Target, a Kazal-like domain-containing protein from oysters (Ostreidae), possibly just one domain of it: MKTAFIFIVLFAYVCCVDQSTHCNMVCPMSWIPLCGSDGHTYSNECELRVTNCLQKSNIVKVRSGTCDTDTVG

Starting binder, a 121-residue nanobody: QVQLQESGGGLVQAGGSLRLSCAASGRISRIYNMGWYRQAPGKERELVATIKSSGFTIYADSVRGRFTIARDNAKNTVYLQMNSLNPEDTAVYYCNAGVRLEDSDDEGMYWGQGTQVTVSS

Co-folded model of the target and the binder:
Amino acid sequence: MKTAFIFIVLFAYVCCVDQSTHCNMVCPMSWIPLCGSDGHTYSNECELRVTNCLQKSNIVKVRSGTCDTDTVG
Amino acid sequence: QVQLQESGGGLVQAGGSLRLSCAASGRISRIYNMGWYRQAPGKERELVATIKSSGFTIYADSVRGRFTIARDNAKNTVYLQMNSLNPEDTAVYYCNAGVRLEDSDDEGMYWGQGTQVTVSS
């Protein structure tokens, strides 16, 4: 029973969890923009990942490319 | 095209402050975001802070509470106020911007040449 709980926690951590570790601040310097569900343009998916890590948020890509406006809309 | 001009770097004692500035120039129709990255010797370039056109800010945990990013949209300029500096902040600081050009549909990320910040003990 206790071993199963430990395994589940580790597996969830590997699988897609909203992390428990220090955020990796290193991103490629490429321009591959995306529009986030928060209405902001992100330079690439790495920037979105870093943002979600630092803010403990769940912003998702709503489309490739820049948002029509970089304001809340 | 677009040029980013950084200023304000230099040598400062631990516990001191510096203010970096970065002005974007060119035929710009929109700036989506502006930010600061840094690269210490032997390390990869890492995010320090970024600010969206709405004023939304993101800070690395290592600088939160010490650094403040601010943006003057009228001047297409971003600032980084760095307080309580320590030797681990020593790096070349680069500004960047995601930009849409005025005379075309072209978009891109532009980078400054970098400004050295050295914090001595």
């Amino acid at each position: 029973m206790k071993t199963a709980f430990i395994f589940i926690v580790l597996f969830a951590y590997v699988c897609c969890v909203d992390q428990s570790t220090h955020c990796n601040m290193v991103c490629p310097m490429s321009w591959i923009p995306l529009c986030g569900s928060d209405g902001h343009t992100y330079s690439n998916e790495c920037e979105l990942r870093v943002t979600n890590c630092l803010q403990k948020s769940n912003i998702v890509k709503v489309r490739s490319g820049t948002c029509d406006t970089d304001t809340v809309g | 095209q677009v040029q980013l001009q950084e200023s304000g770097g230099g040598l400062v004692q631990a516990g001191g402050s510096l203010r970096l500035s970065c002005a974007a120039s060119g035929r710009i129709s929109r700036i989506y975001n502006m930010g600061w990255y840094r690269q210490a010797p032997g390390k990869e370039r890492e995010l320090v802070a970024t600010i969206k056109s709405s004023g939304f800010t993101i800070y690395a945990d290592s600088v939160r509470g010490r650094f403040t990013i601010a943006r003057d949209n009228a001047k297409n300029t971003v600032y980084l106020q760095m307080n309580s500096l320590n030797p681990e902040d020593t790096a070349v600081y680069y500004c960047n911007a995601g930009v849409r050009l005025e005379d075309s549909d072209d978009e891109g990320m532009y980078w400054g040449q970098g400004t050295q910040v050295t914090v001595s003990s």

The site took in a target strand (His40, Thr41, Tyr42), a helix (Glu47, Val50, Thr51, Leu54, Gln55) and loop residues including Met25, Val26, Met29, Trp31, Ser43, Thr66 and Asp68. The nanobody met it with all three CDRs and part of its framework. Numbering runs sequentially along each chain and follows no antibody scheme. All structures and outcomes here were computed, and only experiments could confirm them. Changes were always made in the binder, each time on the best version so far, called the working design.

Round 1 made Lys52→Ile in CDR2 and Met109→Tyr in CDR3. Lys52 had lain against the target's His40 and Tyr42, hydrogen-bonded to the Thr41 backbone and formed a salt bridge with Glu47, while Met109 had rested on Trp31 and Ser43. Introducing the pair lowered predicted affinity, and it was dropped. No reliable pose emerged, so the cause is uncertain, though isoleucine could not have supplied lysine's polar bonds.

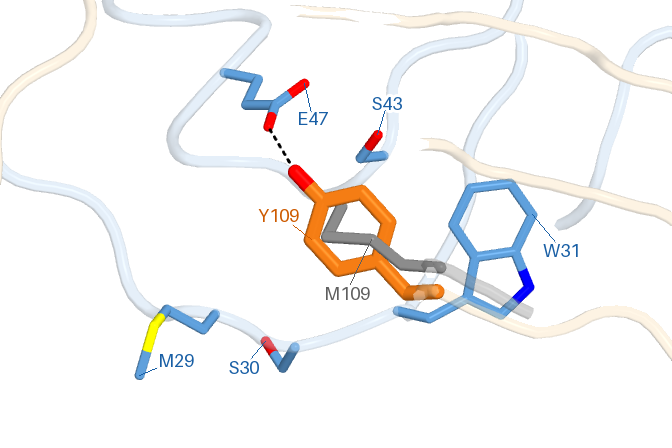
Met109→Tyr near the target's Met29, Trp31 and Ser43, with the old side chain gray, the new one orange and target residues blue. Dashes in these pictures mark polar contacts in a single prediction; a bond that most other predictions lack is treated as absent in the text.

Round 2 tried Ser54→Tyr and Tyr59→Ala, both in CDR2. Ser54 had hydrogen-bonded to the target's His40, and Tyr59 had only grazed Leu54. For predicted binding, the changes were inconsequential and were not kept. Tyr54 found no stable partner, but the binder's Phe56 and Ile58 gained packing on the target helix, perhaps offsetting the lost bond.

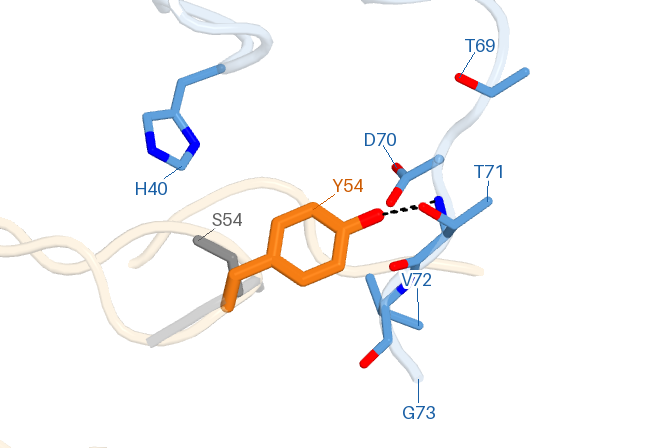
Ser54→Tyr with the target's His40 and Asp70.

Round 3 combined Tyr32→His in CDR1 with Met109→Phe. Tyr32 had touched the target's Thr41 and hydrogen-bonded to Thr66, and Met109 had sat on Trp31 and Ser43. The variant's affinity was estimated to be close to that of the working design, which stayed in place. His32 lay against Trp31 and Thr66, and Phe109 added target Ser30 to methionine's partners. Several hydrogen bonds disappeared while others formed, suggesting an even trade.

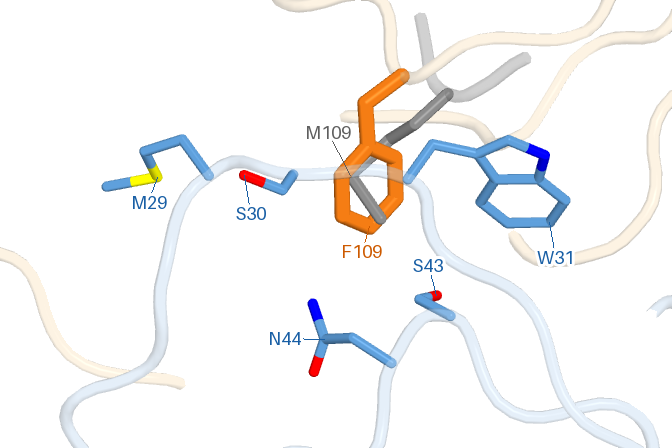
Met109→Phe beside the target's Ser30, Trp31 and Ser43.

Round 4 brought Lys52→Tyr and, in CDR3, Gly98→Ala. Lys52 had linked the target strand to Glu47, while Gly98 had hardly reached Trp31. This pair tended to leave modelled binding alone and was set aside. Tyr52 still covered His40 and Tyr42, Ala98 settled against Trp31, and the binder's Tyr37 picked up a hydrogen bond to Glu47. The salt bridge therefore seemed dispensable, at least with these compensations.

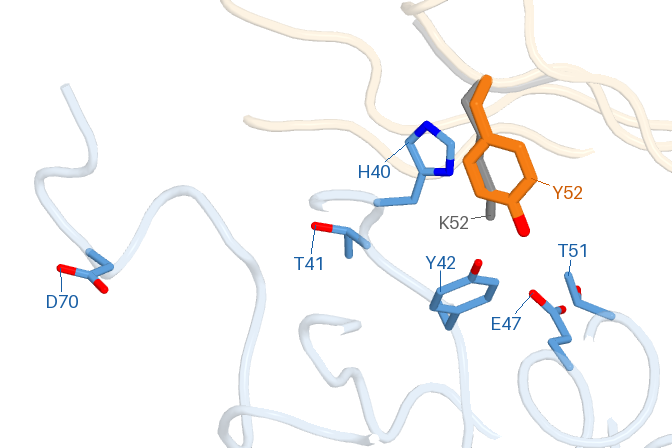
Lys52→Tyr among the target's His40, Tyr42 and Glu47.

Round 5 paired Ser54→Asp with Ser104→Thr in CDR3. Ser54 had bonded to the target's His40, whereas Ser104 had no lasting contact. The computed outcome, against the working design, was a gain, and both changes were carried forward. Asp54 kept the His40 bond, Thr104 still had no steady partner, and the binder's Met109 reached Met29, although hydrogen bonds to Thr66 were lost. A carboxylate may suit histidine better than a hydroxyl does, but neither change was tested alone.

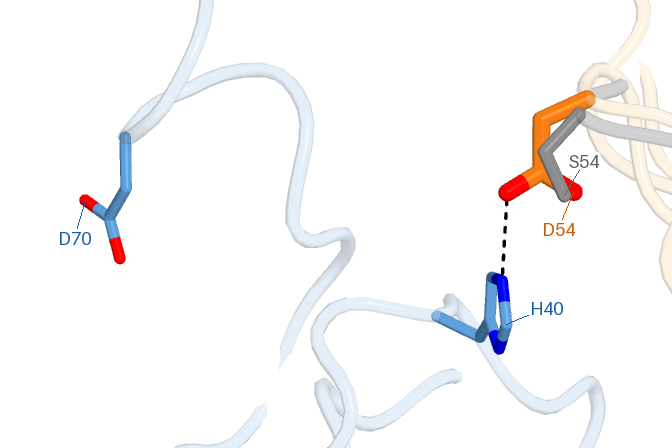
Ser54→Asp with the target's His40 and Asp70.

Round 6 made Ile58→Pro in CDR2 and Gly98→Arg. Ile58 had leaned on Thr51 in the target helix, and Gly98 had been just within reach of Trp31. Introducing these sharply lowered predicted affinity, so they were discarded. The complex could not be placed with confidence. Proline may have distorted the binder's strand, or arginine may have crowded a space that had accommodated alanine.

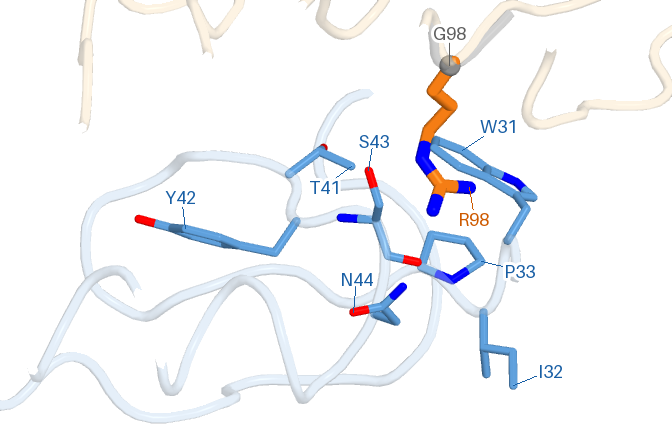
Gly98→Arg, laid onto the earlier design's pose, near the target's Trp31, Pro33 and Ser43.

Round 7 tried Tyr32→Phe and, in CDR2, Phe56→Arg. Tyr32 had by then been touching the target's Trp31, Thr66 and Asp68, and Phe56 had lain on His40 and Gln55. For predicted binding, the pair was harmful and was dropped. Phe32 lost Asp68, while Arg56 stayed on His40 but exchanged Gln55 for a salt bridge with Asp38. That exposed charge pair apparently did not make up for what was given away.

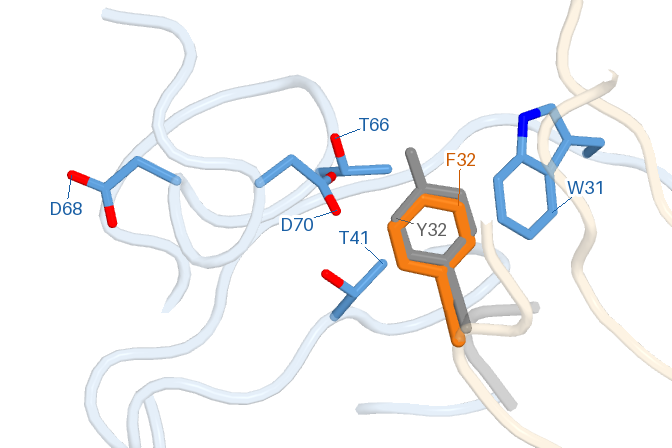
Tyr32→Phe near the target's Trp31, Thr66 and Asp68.

Round 8 made Glu107→Phe and Met109→Tyr in CDR3. Both original residues had rested on the target's Trp31, with Met109 also touching Met29. The variant's affinity was estimated to be lower than the working design's, and it was not kept. Phe107 added contact with Thr66 and Tyr109 with target Ser30, so the contacts alone did not explain the loss.

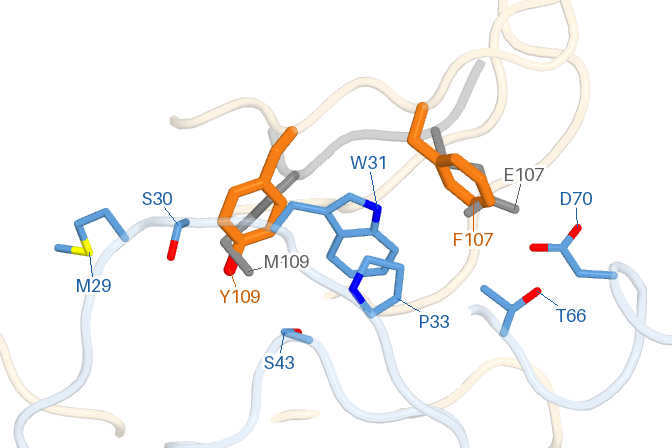
Glu107→Phe and Met109→Tyr around the target's Met29, Trp31 and Thr66.

Round 9 brought Tyr32→Lys and Phe56→Ser. The tyrosine had covered the target's Trp31, Thr66 and Asp68, and the phenylalanine had covered His40 and Gln55. This pair worsened modelled binding greatly and was discarded. No dependable pose was found. Replacing both rings with polar side chains plausibly removed too much packing surface at once.

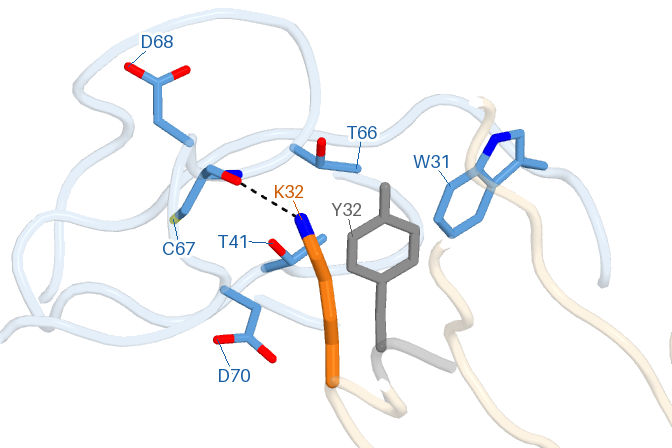
Tyr32→Lys with the target's Trp31, Thr66 and Asp68.

Round 10 combined Asp54→Asn with Glu107→Tyr. Asp54 had hydrogen-bonded to the target's His40, and Glu107 had lain against Trp31. The computed outcome was a large loss, leaving the working design unchanged. Without a trustworthy pose, the cause stayed open. Lost charge at 54 was one candidate, and a ring at 107, echoing round 8, was another.

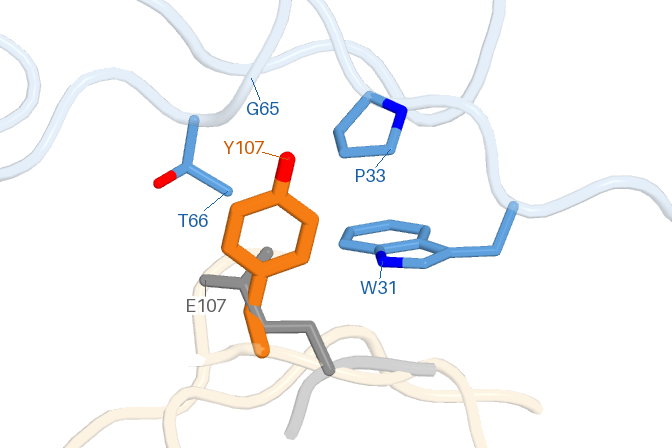
Glu107→Tyr near the target's Trp31, Pro33 and Thr66.

Round 11 made Thr57→Ser in CDR2 and Glu107→Thr. Thr57 had bonded through its backbone to the target's Gln55, and Glu107 had touched Trp31. Introducing the two raised predicted affinity, and both joined the working design. Ser57 preserved the backbone bond, while Thr107 hydrogen-bonded to Trp31 and nestled against both it and Thr66. The binder's Tyr32 also gained hydrogen bonds to Thr66 and Asp68. A compact hydroxyl side chain probably fitted this spot well, though Ser57 may have contributed.

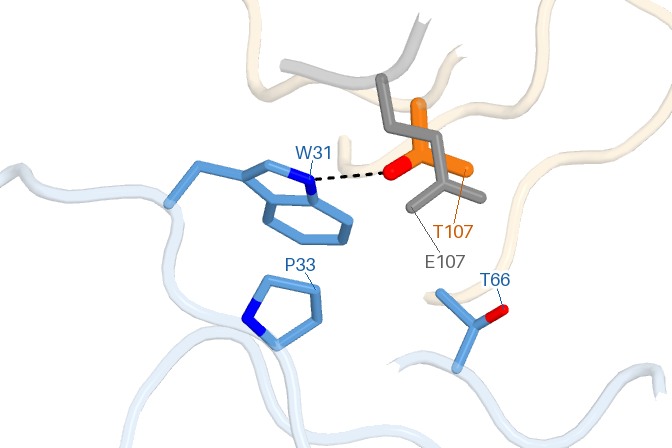
Glu107→Thr beside the target's Trp31, Pro33 and Thr66.

Round 12 paired Phe56→Arg with Tyr59→Phe. Phe56 had spanned the target's His40, Thr51 and Gln55, while Tyr59 had merely brushed Leu54. For predicted binding, this was harmful, and neither was kept. Phe59 remained peripheral. Arg56 bridged to Asp38 and hydrogen-bonded to His40 and Tyr42, but left the helix, and the binder's Ser57 lost its Gln55 bond. Together with round 7, this pointed to arginine as a poor fit, perhaps because its new bonds did not repay the cost of shedding water.

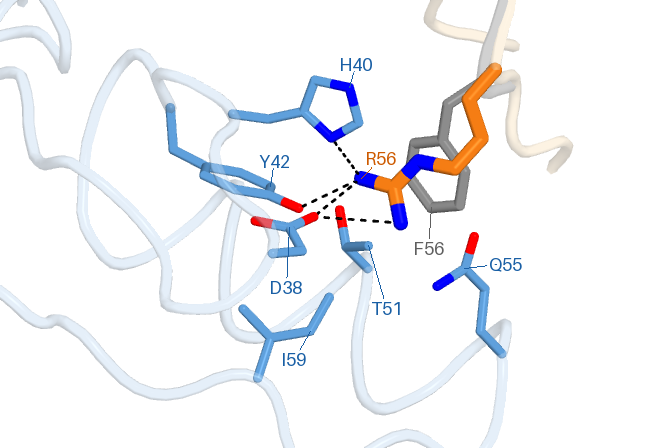
Phe56→Arg among the target's Asp38, His40, Tyr42 and Gln55.

Round 13 tried Phe56→Tyr and, in CDR3, Gly108→Thr. Phe56 had lain across the target's His40, Thr51 and Gln55, and Gly108 had skimmed Trp31. The variant's estimated affinity was close to the working design's, so it was not adopted. Tyr56 stayed on His40 and hydrogen-bonded to Gln55 as the binder's Ser57 let go of it, which looked like an even exchange. Thr108 still hardly met the target.

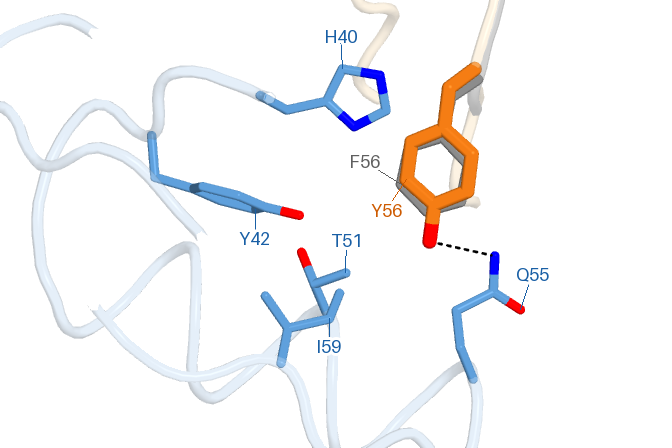
Phe56→Tyr with the target's His40, Thr51 and Gln55.

Round 14 brought Asn33→Phe in CDR1 and Phe56→Val. Asn33 had hydrogen-bonded to the target's Ser43 and Glu47, and Phe56 had reached from His40 to the helix. This pair tended to improve modelled binding and was carried forward. Phe33 packed against Trp31 and Ser43, while Val56 retained only His40. Glu47 lost its salt bridge to the binder's Lys52 but gained a hydrogen bond from Tyr37. Burying a ring beside the tryptophan was the likeliest benefit, although it was not isolated.

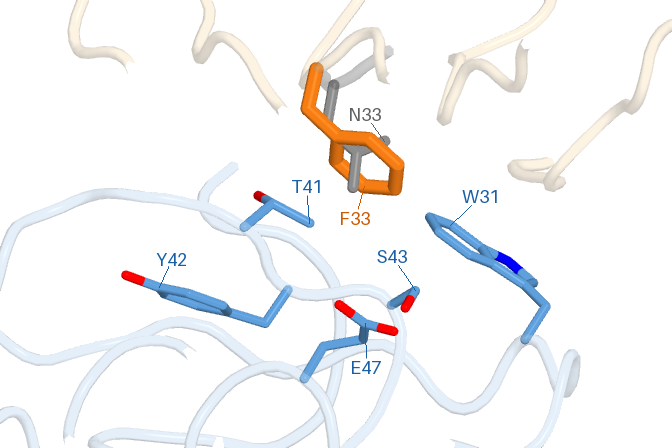
Asn33→Phe near the target's Trp31, Ser43 and Glu47.

Round 15 made Arg30→Asn and Phe33→Ile in CDR1. Arg30 had formed a salt bridge with the target's Asp68, and Phe33 had rested on Trp31 and Ser43. The computed outcome, relative to the working design, was a loss, and both were dropped. Asn30 touched Thr71 instead, and Ile33 no longer packed on Trp31. Either loss could have mattered, but a hydrophobic side chain at 33 did not by itself reproduce the ring's contacts.

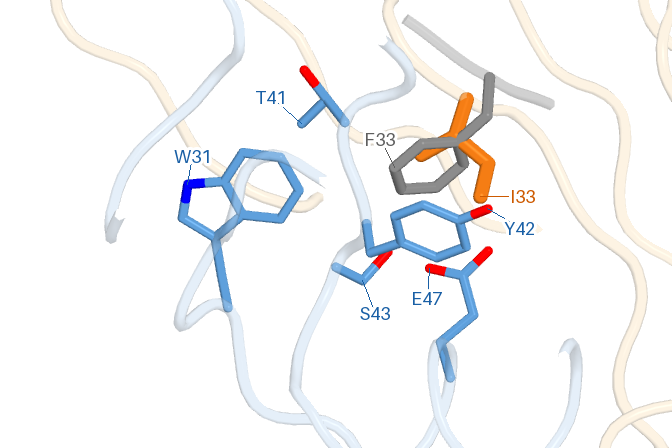
Phe33→Ile with the target's Trp31, Ser43 and Glu47.

Round 16 combined Phe33→Asn with Gly108→Arg. Phe33 had packed on the target's Trp31 and Ser43, and Gly108 had only grazed Trp31. Introducing them lowered predicted affinity, so the working design stood. Asn33 recovered its bonds to Ser43 and Glu47, and the binder's Lys52 regained its salt bridge. Since Arg108 scarcely touched the target, the result suggested that the ring was worth more than that polar network, though an effect of the added charge could not be excluded.

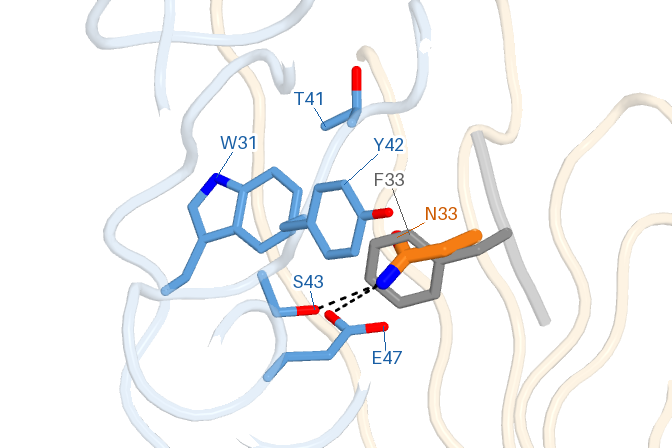
Phe33→Asn beside the target's Trp31, Ser43 and Glu47.

Round 17 tried Arg30→Glu and Thr107→Asp. Arg30 had paired with the target's Asp68, while Thr107 had packed on Trp31 and Thr66 and bonded to Trp31 through both side chain and backbone. For predicted binding, the pair was harmful and was not kept. Asp107 retained most of those contacts but lost the backbone bond. Glu30 gave up the salt bridge and the binder's Tyr32 stopped packing on Asp68, so placing more negative charge near that aspartate was a plausible cause.

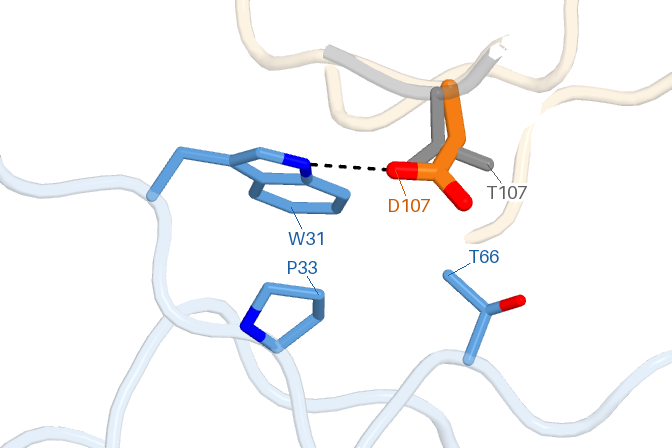
Thr107→Asp near the target's Trp31, Pro33 and Thr66.

The best design overall came from round 14 and carried Asn33→Phe, Ser54→Asp, Phe56→Val, Thr57→Ser, Ser104→Thr and Glu107→Thr. It was predicted to bind far better than the starting nanobody, with a confidently modelled interface.

Final sequence: QVQLQESGGGLVQAGGSLRLSCAASGRISRIYFMGWYRQAPGKERELVATIKSDGVSIYADSVRGRFTIARDNAKNTVYLQMNSLNPEDTAVYYCNAGVRLEDTDDTGMYWGQGTQVTVSS

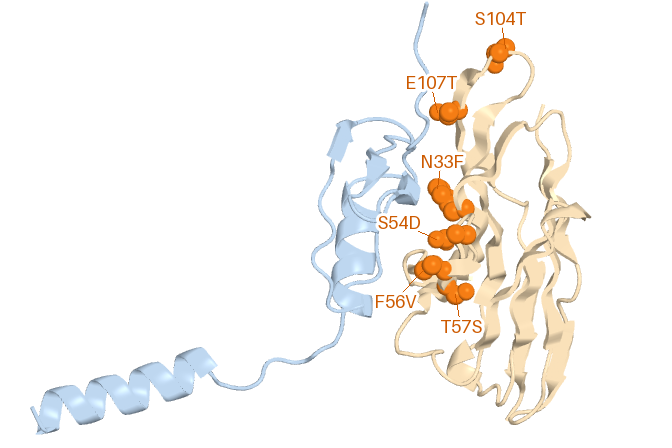
The final complex, with the target pale blue, the binder pale orange and the side chains that differ from the start as orange spheres.

Bearing in mind that every change came with a partner, the predictions favored surrounding the target's Trp31 with an aromatic ring at binder position 33, a small hydroxyl side chain at 107 and a flexible methionine at 109. The target's Thr66 and Asp68 suited Tyr32, with positive charge from the binder's Arg30 and Arg100 pairing with the aspartate. At the target's His40, the preferred arrangement was aspartate at 54, an uncharged packing residue at 56, and a side chain at 52 long enough to cover Tyr42 as well. The binder's Ile58 and Tyr37 held the helix, while framework residues 44 to 47 and Trp111, never varied, covered the target's Met25, Val26 and Met29.

The predictions disfavored variants with arginine at 56, rings at 107, tyrosine at 109, or the loss of Arg30 or Phe33. The largest predicted losses came from proline at 58 with arginine at 98, lysine at 32 with serine at 56, and asparagine at 54 with tyrosine at 107. Extra salt bridges and hydrogen bonds were no guarantee of better modelled binding, and well-fitted packing around Trp31 appeared to count for more.